Nanobody variants against Clostridium ribosomal protein L7AE

The starting design was a nanobody that sat across the helices, loops and an exposed strand of L7AE, a large-subunit ribosomal protein from Clostridium, holding on mainly through CDR2 and CDR3. Every structure and binding outcome here was computed, and none was measured.

Target sequence: MKDRFISFLGITKKAGKVIEGYNKCEEALKKNSCYLIIVSQETSSNTKEKFERISNNKNIPMIVAYTSKDLSYALGKEGLNIIGIKDKSMANRLLQLWNGS

Starting nanobody: EVQLVESGGGVVQPGRSLRLSCAASGFAVSTYGMHWVRQAPGKGLEWIGNIYPKGMLLYNPSLKSLVTISRDDSTNTLYLQMNSLRAEDTAIYYCARQTGYVFTGGFLPYLESWGKGTLVTVSS

Co-folded model of the target and the binder:
């Protein structure tokens, strides 16, 4: 069942504001060019812990939610576990949808 | 030493607006998630909203049409603008600094540093 968060994530992708994959998201966080990180529930513990540490060191919100299938379906690309948002207002909307759910 | 000092409270008439300030020292407000929380007499804590370091703003859905959070990095001050005040907005208003940024199932952030609060009384 799709929810408004997943639907808006698709809109964010169409706007060209999604960063996809481990390496690109790690680089974006380190360069302070990322407003929000989304990590799938099935991401390995080591990877989750790495992104948790970066998120907490940079004080950038990180959401651990959804299956890889949910994220991949929303973004039209298989095998996605780590997503970054590079636009402030779209990250803000995603956070508001998360808080409201 | 981390300190947060709220100010700007007082007695106001219903329907009026009020701006609260939170002066921070010992850290830069621009580097942490900063929150406003209130407690009405005899009630529990109610989260109002927050601003993230990169400027994302979140609000309690029941309050979002009445409040605006802003931050002035040059004065190291957080603000809460409240409009169309009602008697039920009578409360002690606190600002607080966020410590945890990872969310796995809920939205309840850890708030580790708090101000002493400022009282807002809305009455005729």
């Amino acid at each position: 069942m799709k929810d408004r968060f997943i639907s808006f994530l698709g809109i964010t992708k169409k706007a060209g504001k999604v960063i996809e994959g481990y390496n690109k998201c790690e680089e974006a966080l380190k360069k302070n060019s990322c407003y929000l990180i989304i990590v799938s529930q099935e991401t390995s513990s080591n990877t989750k812990e790495k992104f948790e540490r970066i998120s907490n060191n940079k004080n950038i919100p990180m959401i651990v939610a959804y299956t890889s299938k949910d994220l991949s379906y929303a973004l039209g690309k298989e095998g996605l576990n780590i997503i970054g948002i590079k636009d402030k207002s779209m990250a803000n909307r995603l956070l508001q949808l998360w808080n409201g759910s | 030493e981390v300190q947060l000092v709220e100010s700007g409270g007082g007695v106001v008439q219903p329907g009026r607006s009020l701006r609260l300030s939170c002066a921070a020292s010992g850290f830069a407000v621009s580097t942490y998630g900063m929150h406003w929380v209130r407690q009405a007499p005899g009630k529990g804590l109610e989260w109002i909203g927050n601003i993230y370091p990169k400027g994302m703003l979140l609000y309690n859905p029941s309050l979002k049409s009445l409040v605006t959070i802003s931050r002035d990095d040059s004065t190291n001050t957080l603000y809460l603008q409240m409009n169309s005040l009602r008697a039920e907005d009578t409360a002690i208003y606190y600002c607080a600094r966020q410590t945890g940024y990872v969310f796995t199932g809920g939205f309840l952030p850890y708030l580790e540093s708090w101000g002493k609060g400022t009282l807002v009384t809305v009455s005729s």

Numbering is sequential along each chain, and edits always refer to the binder. In CDR3, binder Tyr101 and Phe103 paired their backbone with that of the target strand at Met62 and Val64. In CDR2, binder Met56 lay among target Tyr35, Pro61, Ala91, Asn92 and Leu95, while binder Lys54 reached the loop around target Asn32. This design was the first parent sequence, the running best from which each variant was made and against which it was judged.

The first variant combined p.Lys54Trp and p.Val102Leu. The lysine had hydrogen-bonded to the backbone of target Asn32 and touched Cys34, Tyr35 and Ile60; the valine had rested on target Glu52 and Met62. Predicted affinity decreased sharply. No reliable pose emerged, so poor accommodation of the bulky indole is only a guess.

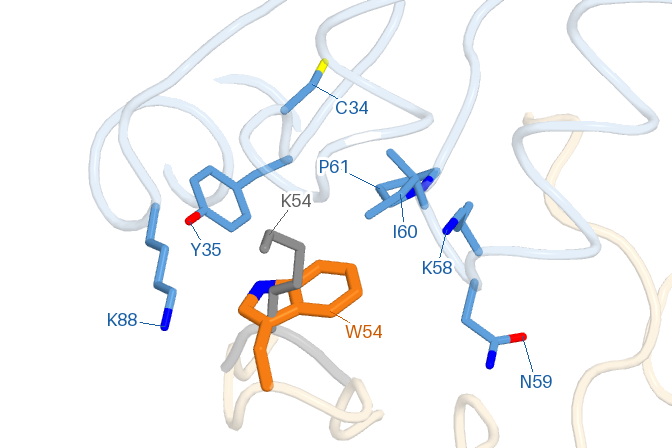
Edit p.Lys54Trp near target Cys34, Tyr35 and Ile60, with the old side chain gray, the new one orange and target residues blue. Here and below, any dashes link polar atoms that lie close in one sampled model; the discussion ignores those that don't recur across predictions.

Edits p.Gly55Gln and p.Gly105Ile replaced glycines that grazed target Lys88 and Trp98, respectively. The calculation strongly disfavored the pair. Neither new side chain made more than glancing contact, and binder Tyr52 left target Leu95. One of the loops may need the backbone freedom of glycine.

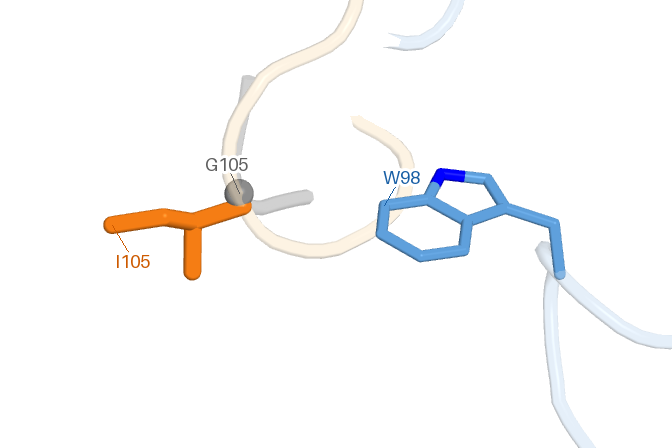
Edit p.Gly105Ile beside target Trp98.

Next came p.Tyr101His with p.Gly106Asp. The tyrosine had touched target Asn59 and bonded through its backbone to Asn56 and Met62, while the glycine brushed target Trp98. This variant was expected to hurt binding. Histidine kept only the Asn56 bond and aspartate found no steady partner, suggesting a cost from frayed strand pairing.

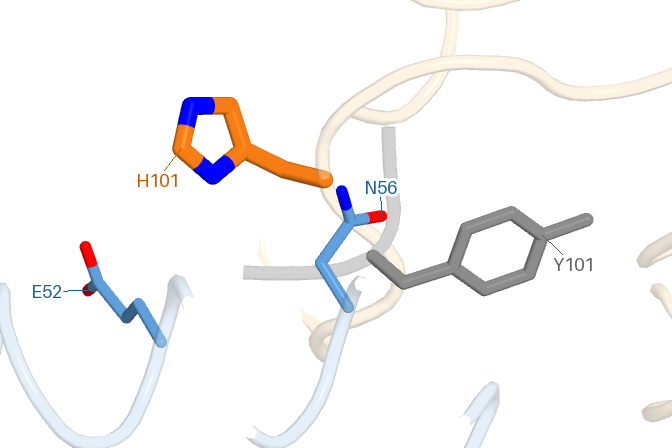
Edit p.Tyr101His near target Glu52 and Asn56, with the old binder overlaid on the new pose.

Edits p.Tyr32Met and p.Tyr52Phe changed a tyrosine that skimmed target Asn59 and another lying on target Pro61 and Leu95. They were predicted to diminish binding. Methionine made no lasting contact, and phenylalanine kept the old ring's partners, so the contacts offer little explanation.

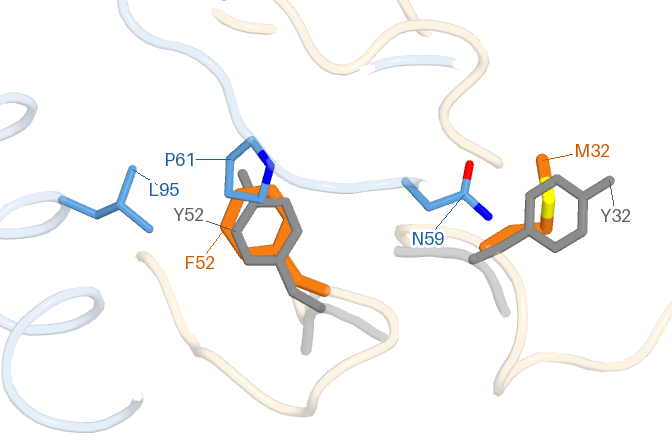
Edits p.Tyr52Phe and p.Tyr32Met with target Asn59, Pro61 and Leu95.

Edits p.Lys54Gln and p.Phe103Tyr altered the lysine at the target's Asn32 loop and the phenylalanine paired with its strand. Predicted affinity increased, and both entered the parent sequence. Glutamine retained only target Tyr35, whereas tyrosine kept the backbone bonds and added packing against target Pro61. That packing may have outweighed the lost lysine contacts, though neither edit was tested alone.

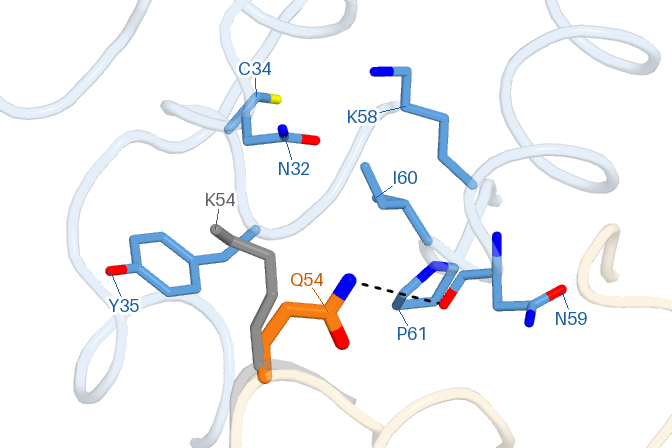
Edit p.Lys54Gln near target Asn32, Cys34 and Tyr35.

The following variant carried p.Gln54Arg and p.Thr104Val, at residues touching target Tyr35 and Val64, respectively. It was predicted to destabilize the complex greatly. Valine stayed on Val64, and arginine added hydrogen bonds to target Asn32, Cys34 and Lys88. These contacts do not explain the loss, although new polar bonds need not repay the cost of shedding water.

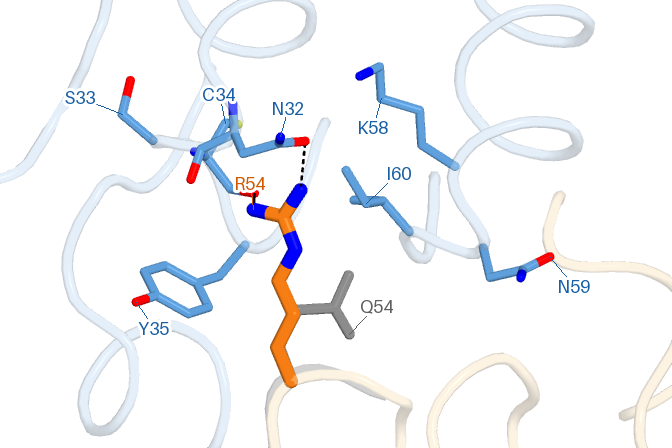
Edit p.Gln54Arg near target Asn32, Cys34 and Tyr35.

Edits p.Met56Trp and p.Leu58Phe enlarged the methionine between target Tyr35 and Leu95 and the leucine against target Leu95 and Gln96. The calculation heavily disfavored them. The binder could not be placed with confidence; rigid rings may not fit where aliphatic chains had settled.

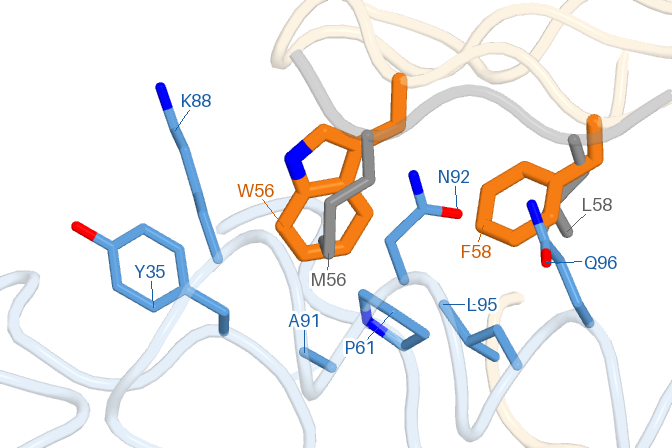
Edits p.Met56Trp and p.Leu58Phe among target Tyr35, Pro61, Leu95 and Gln96.

Edits p.Met56Thr and p.Tyr101Ser shortened that same methionine and the tyrosine lying on target Asn59 and Ile60. Predicted affinity fell steeply. Again there was no dependable pose, plausibly because both loops had given up nonpolar surface.

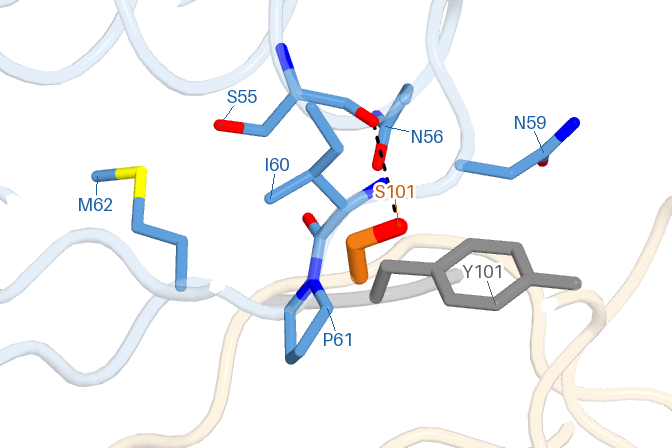
Edit p.Tyr101Ser near target Asn56, Asn59, Ile60 and Met62.

Edits p.Gly33Ala and p.Tyr59Gln changed a glycine with no steady target contact and a tyrosine just reaching target Asn99. They were predicted to boost binding and joined the parent sequence. Alanine remained off the interface, while the glutamine backbone hydrogen-bonded to target Gln96 and Asn99. CDR2 may have settled better against the helix, though alanine could also have steadied the binder internally.

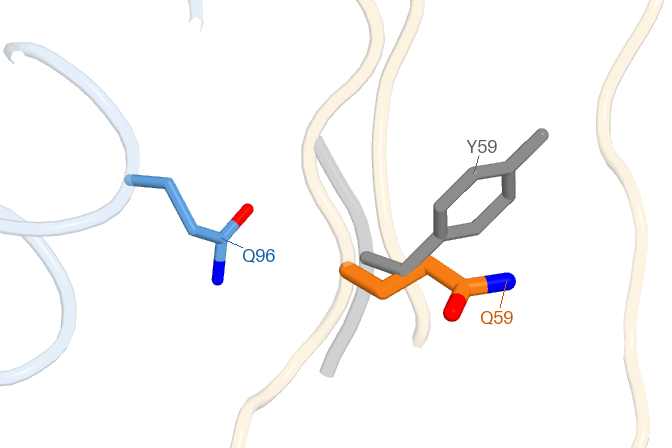
Edit p.Tyr59Gln beside target Gln96.

Then p.Pro53Leu and p.Met56Val replaced a proline grazing target Asn59 and the methionine, which now also touched target Lys88. The pair was expected to hurt binding badly. The pose shifted: leucine met target Tyr35, and valine made only a backbone bond to target Gln96. A short, branched side chain probably could not fill methionine's space, and losing proline may have loosened the loop.

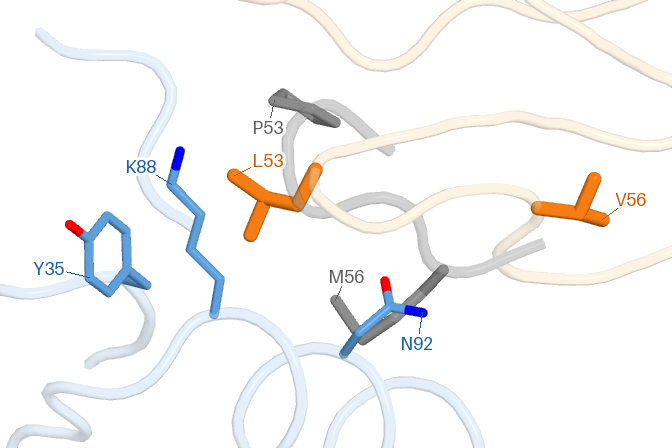
Edits p.Met56Val and p.Pro53Leu near target Tyr35, Lys88 and Asn92, with the old binder overlaid on the new pose.

Edits p.Tyr32Arg and p.Tyr103Glu put charges in place of a tyrosine skimming target Asn59 and one engaging target Pro61, Met62 and Val64. Predicted affinity decreased greatly. Arginine still only skimmed Asn59, and glutamate lost both packing and strand pairing. A carboxylate likely suits this largely nonpolar patch poorly.

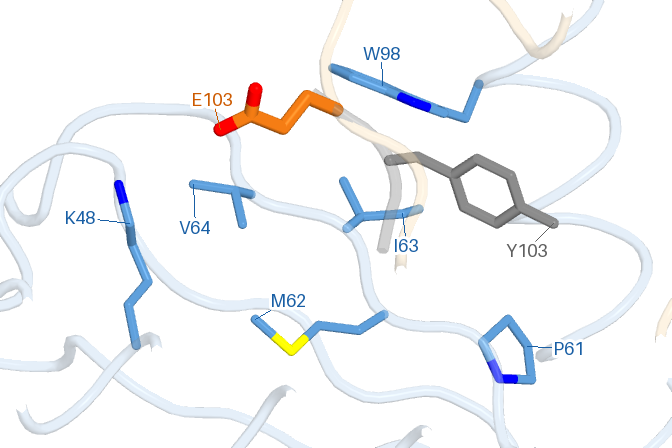
Edit p.Tyr103Glu near target Lys48, Met62, Val64 and Trp98.

Edits p.Gly105Met and p.Gly106Thr replaced glycines in light contact with target Trp98, the first also with Val64. Predicted affinity was essentially unchanged, and the parent sequence stayed. Both new residues merely brushed Trp98. This tolerance hints that the earlier glycine pair suffered from the edit at binder position 55, or from isoleucine's branching.

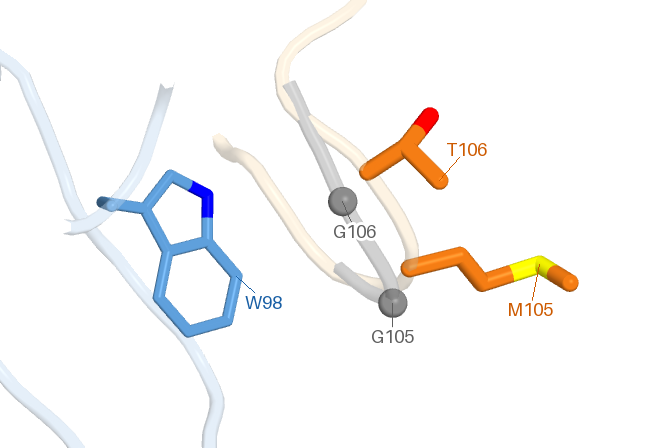
Edits p.Gly105Met and p.Gly106Thr beside target Trp98.

Another variant joined p.Gln54Lys to p.Tyr110Arg. The glutamine had touched target Tyr35 and bonded to the backbone of target Asn59; the tyrosine had no steady partner on the target. The variant was predicted to stabilize the complex and became the parent sequence. Lysine regained its bond to target Asn32 and its packing on Cys34 and Ile60, while arginine stayed off the interface. Lysine's reach is a plausible cause, but an indirect effect of arginine remains possible.

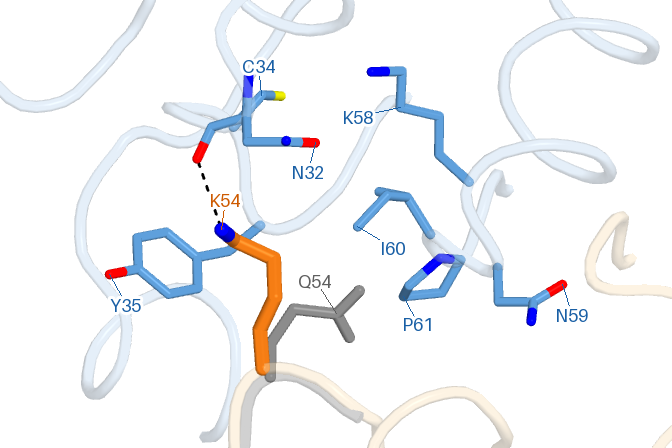
Edit p.Gln54Lys near target Asn32, Cys34, Tyr35 and Ile60.

Edits p.Pro53Ala and p.Tyr103Arg changed the proline near target Asn59 and the tyrosine on target Pro61 and the adjoining strand. They were predicted to diminish binding severely. Alanine still grazed Asn59, and arginine formed a salt bridge with target Glu52 but abandoned the strand pairing, apparently a poor trade.

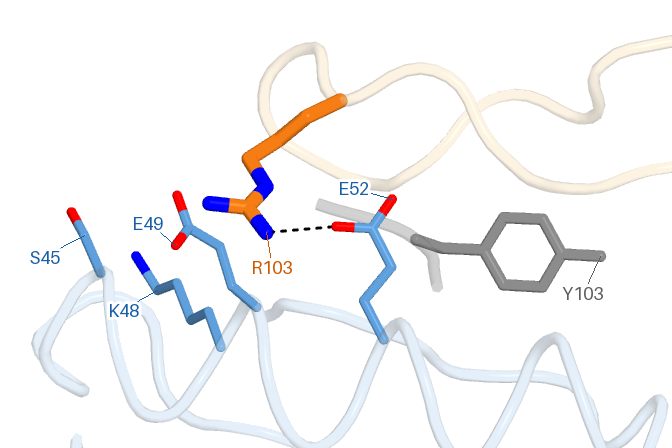
Edit p.Tyr103Arg near target Lys48, Glu49 and Glu52, with the old binder overlaid on the new pose.

Edits p.Leu57Gln and p.Tyr101Ser replaced a leucine whose backbone bonded to target Asn92 and the tyrosine on target Asn59 and Ile60. The calculation strongly disfavored this variant. Glutamine kept its bond, and serine added hydrogen bonds to target Ser55, Asn56 and Ile60 but lost the ring's packing. Polar bonds seemingly could not replace that covered surface.

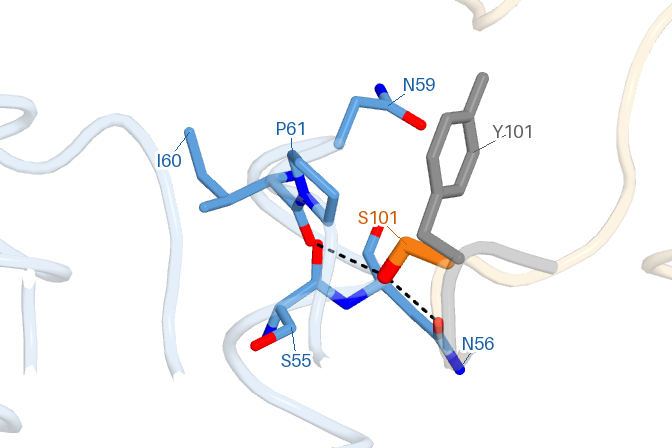
Edit p.Tyr101Ser near target Ser55, Asn56, Asn59 and Ile60.

Edits p.Tyr52Phe and p.Val102Leu revisited the tyrosine on target Pro61 and Leu95 and the valine on target Glu52 and Met62. Predicted affinity decreased. Both kept their partners and leucine also reached target Val64, while binder Gln59 swapped its bond from target Gln96 to Asn99. The cause is unclear, though both variants lacking the binder Tyr52 hydroxyl were disfavored.

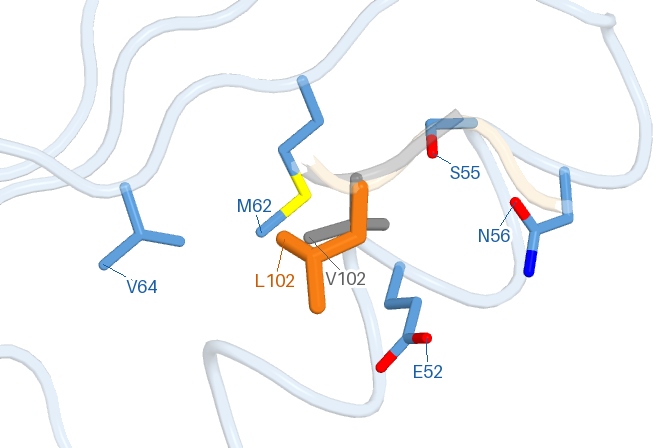
Edit p.Val102Leu near target Glu52, Met62 and Val64.

Edits p.Tyr101Leu and p.Tyr103Leu removed the rings lying on target Asn59, Ile60 and Pro61. The calculation was about neutral, so the parent sequence was retained. Both leucines preserved the strand pairing; the first still covered Asn59 and Ile60, and the second met target Ile63 and Trp98. Nonpolar bulk therefore seemed more important here than aromaticity.

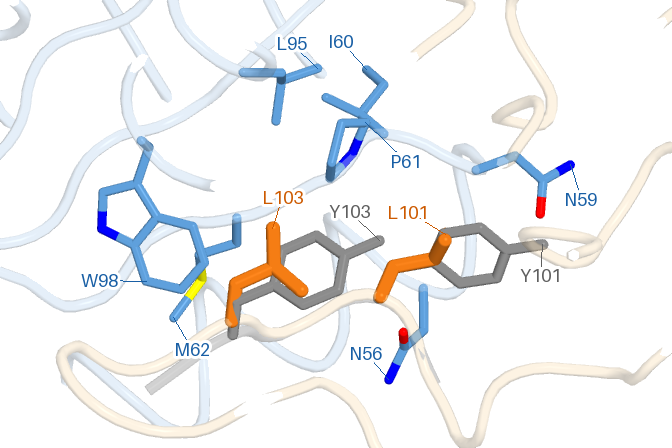
Edits p.Tyr101Leu and p.Tyr103Leu with target Asn59, Ile60, Met62 and Trp98.

Edits p.Leu57Lys and p.Thr104Ser changed the leucine bonded to target Asn92 and the threonine on target Val64. They were expected neither to help nor to hurt, and were not kept. Serine only grazed Val64, and lysine preserved the Asn92 bond, presumably because it runs through the backbone.

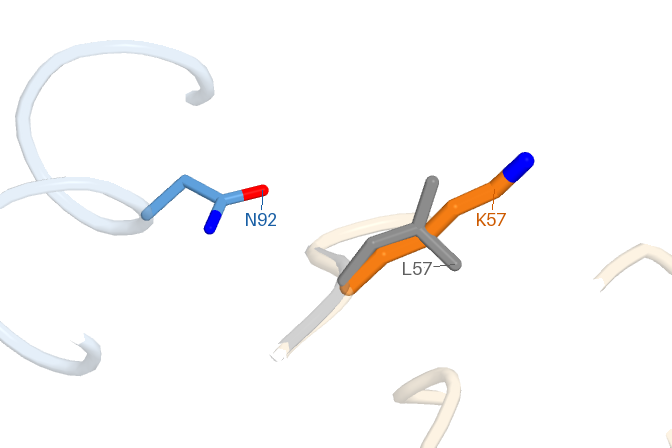
Edit p.Leu57Lys beside target Asn92.

The best design overall carried p.Gly33Ala, p.Tyr59Gln, p.Phe103Tyr and p.Tyr110Arg, with binder position 54 back at lysine. Its predicted binding was far better than that of the start, and its interface was modelled with confidence.

Final nanobody: EVQLVESGGGVVQPGRSLRLSCAASGFAVSTYAMHWVRQAPGKGLEWIGNIYPKGMLLQNPSLKSLVTISRDDSTNTLYLQMNSLRAEDTAIYYCARQTGYVYTGGFLPRLESWGKGTLVTVSS

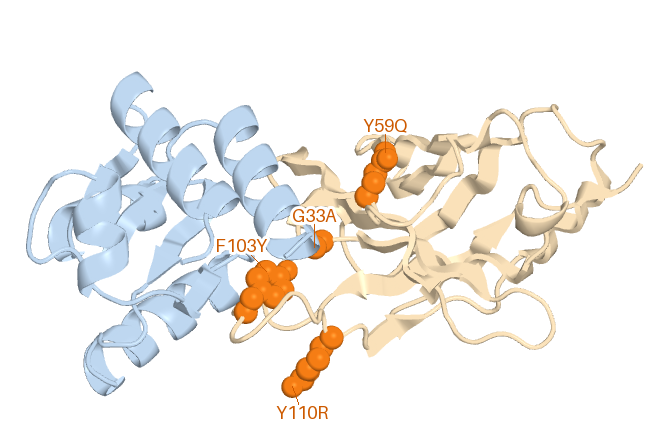
The final complex, with the target pale blue, the binder pale orange and side chains that differ from the start as orange spheres.

The predictions favor a binder whose CDR3 pairs with the target backbone at Met62 and Val64, with sizeable, uncharged side chains such as tyrosine or leucine at binder positions 101 and 103, and valine retained between them. In CDR2 they favor flexible, nonpolar Met56 between target Tyr35, Pro61 and the helix bearing Leu95, supported by binder Tyr52, Pro53, Lys54, Gly55 and Leu58, and by backbone bonds from binder positions 57 and 59. Binder positions 57 and 104 to 106 accepted some substitutions without predicted gain. Because edits came in pairs, each single-position preference is an inference. On that basis, the predictions argue against charge at binder position 103, serine at 101, tryptophan or arginine at 54, bulky or short branched residues at 56, and trading packing or strand pairing for extra polar contacts.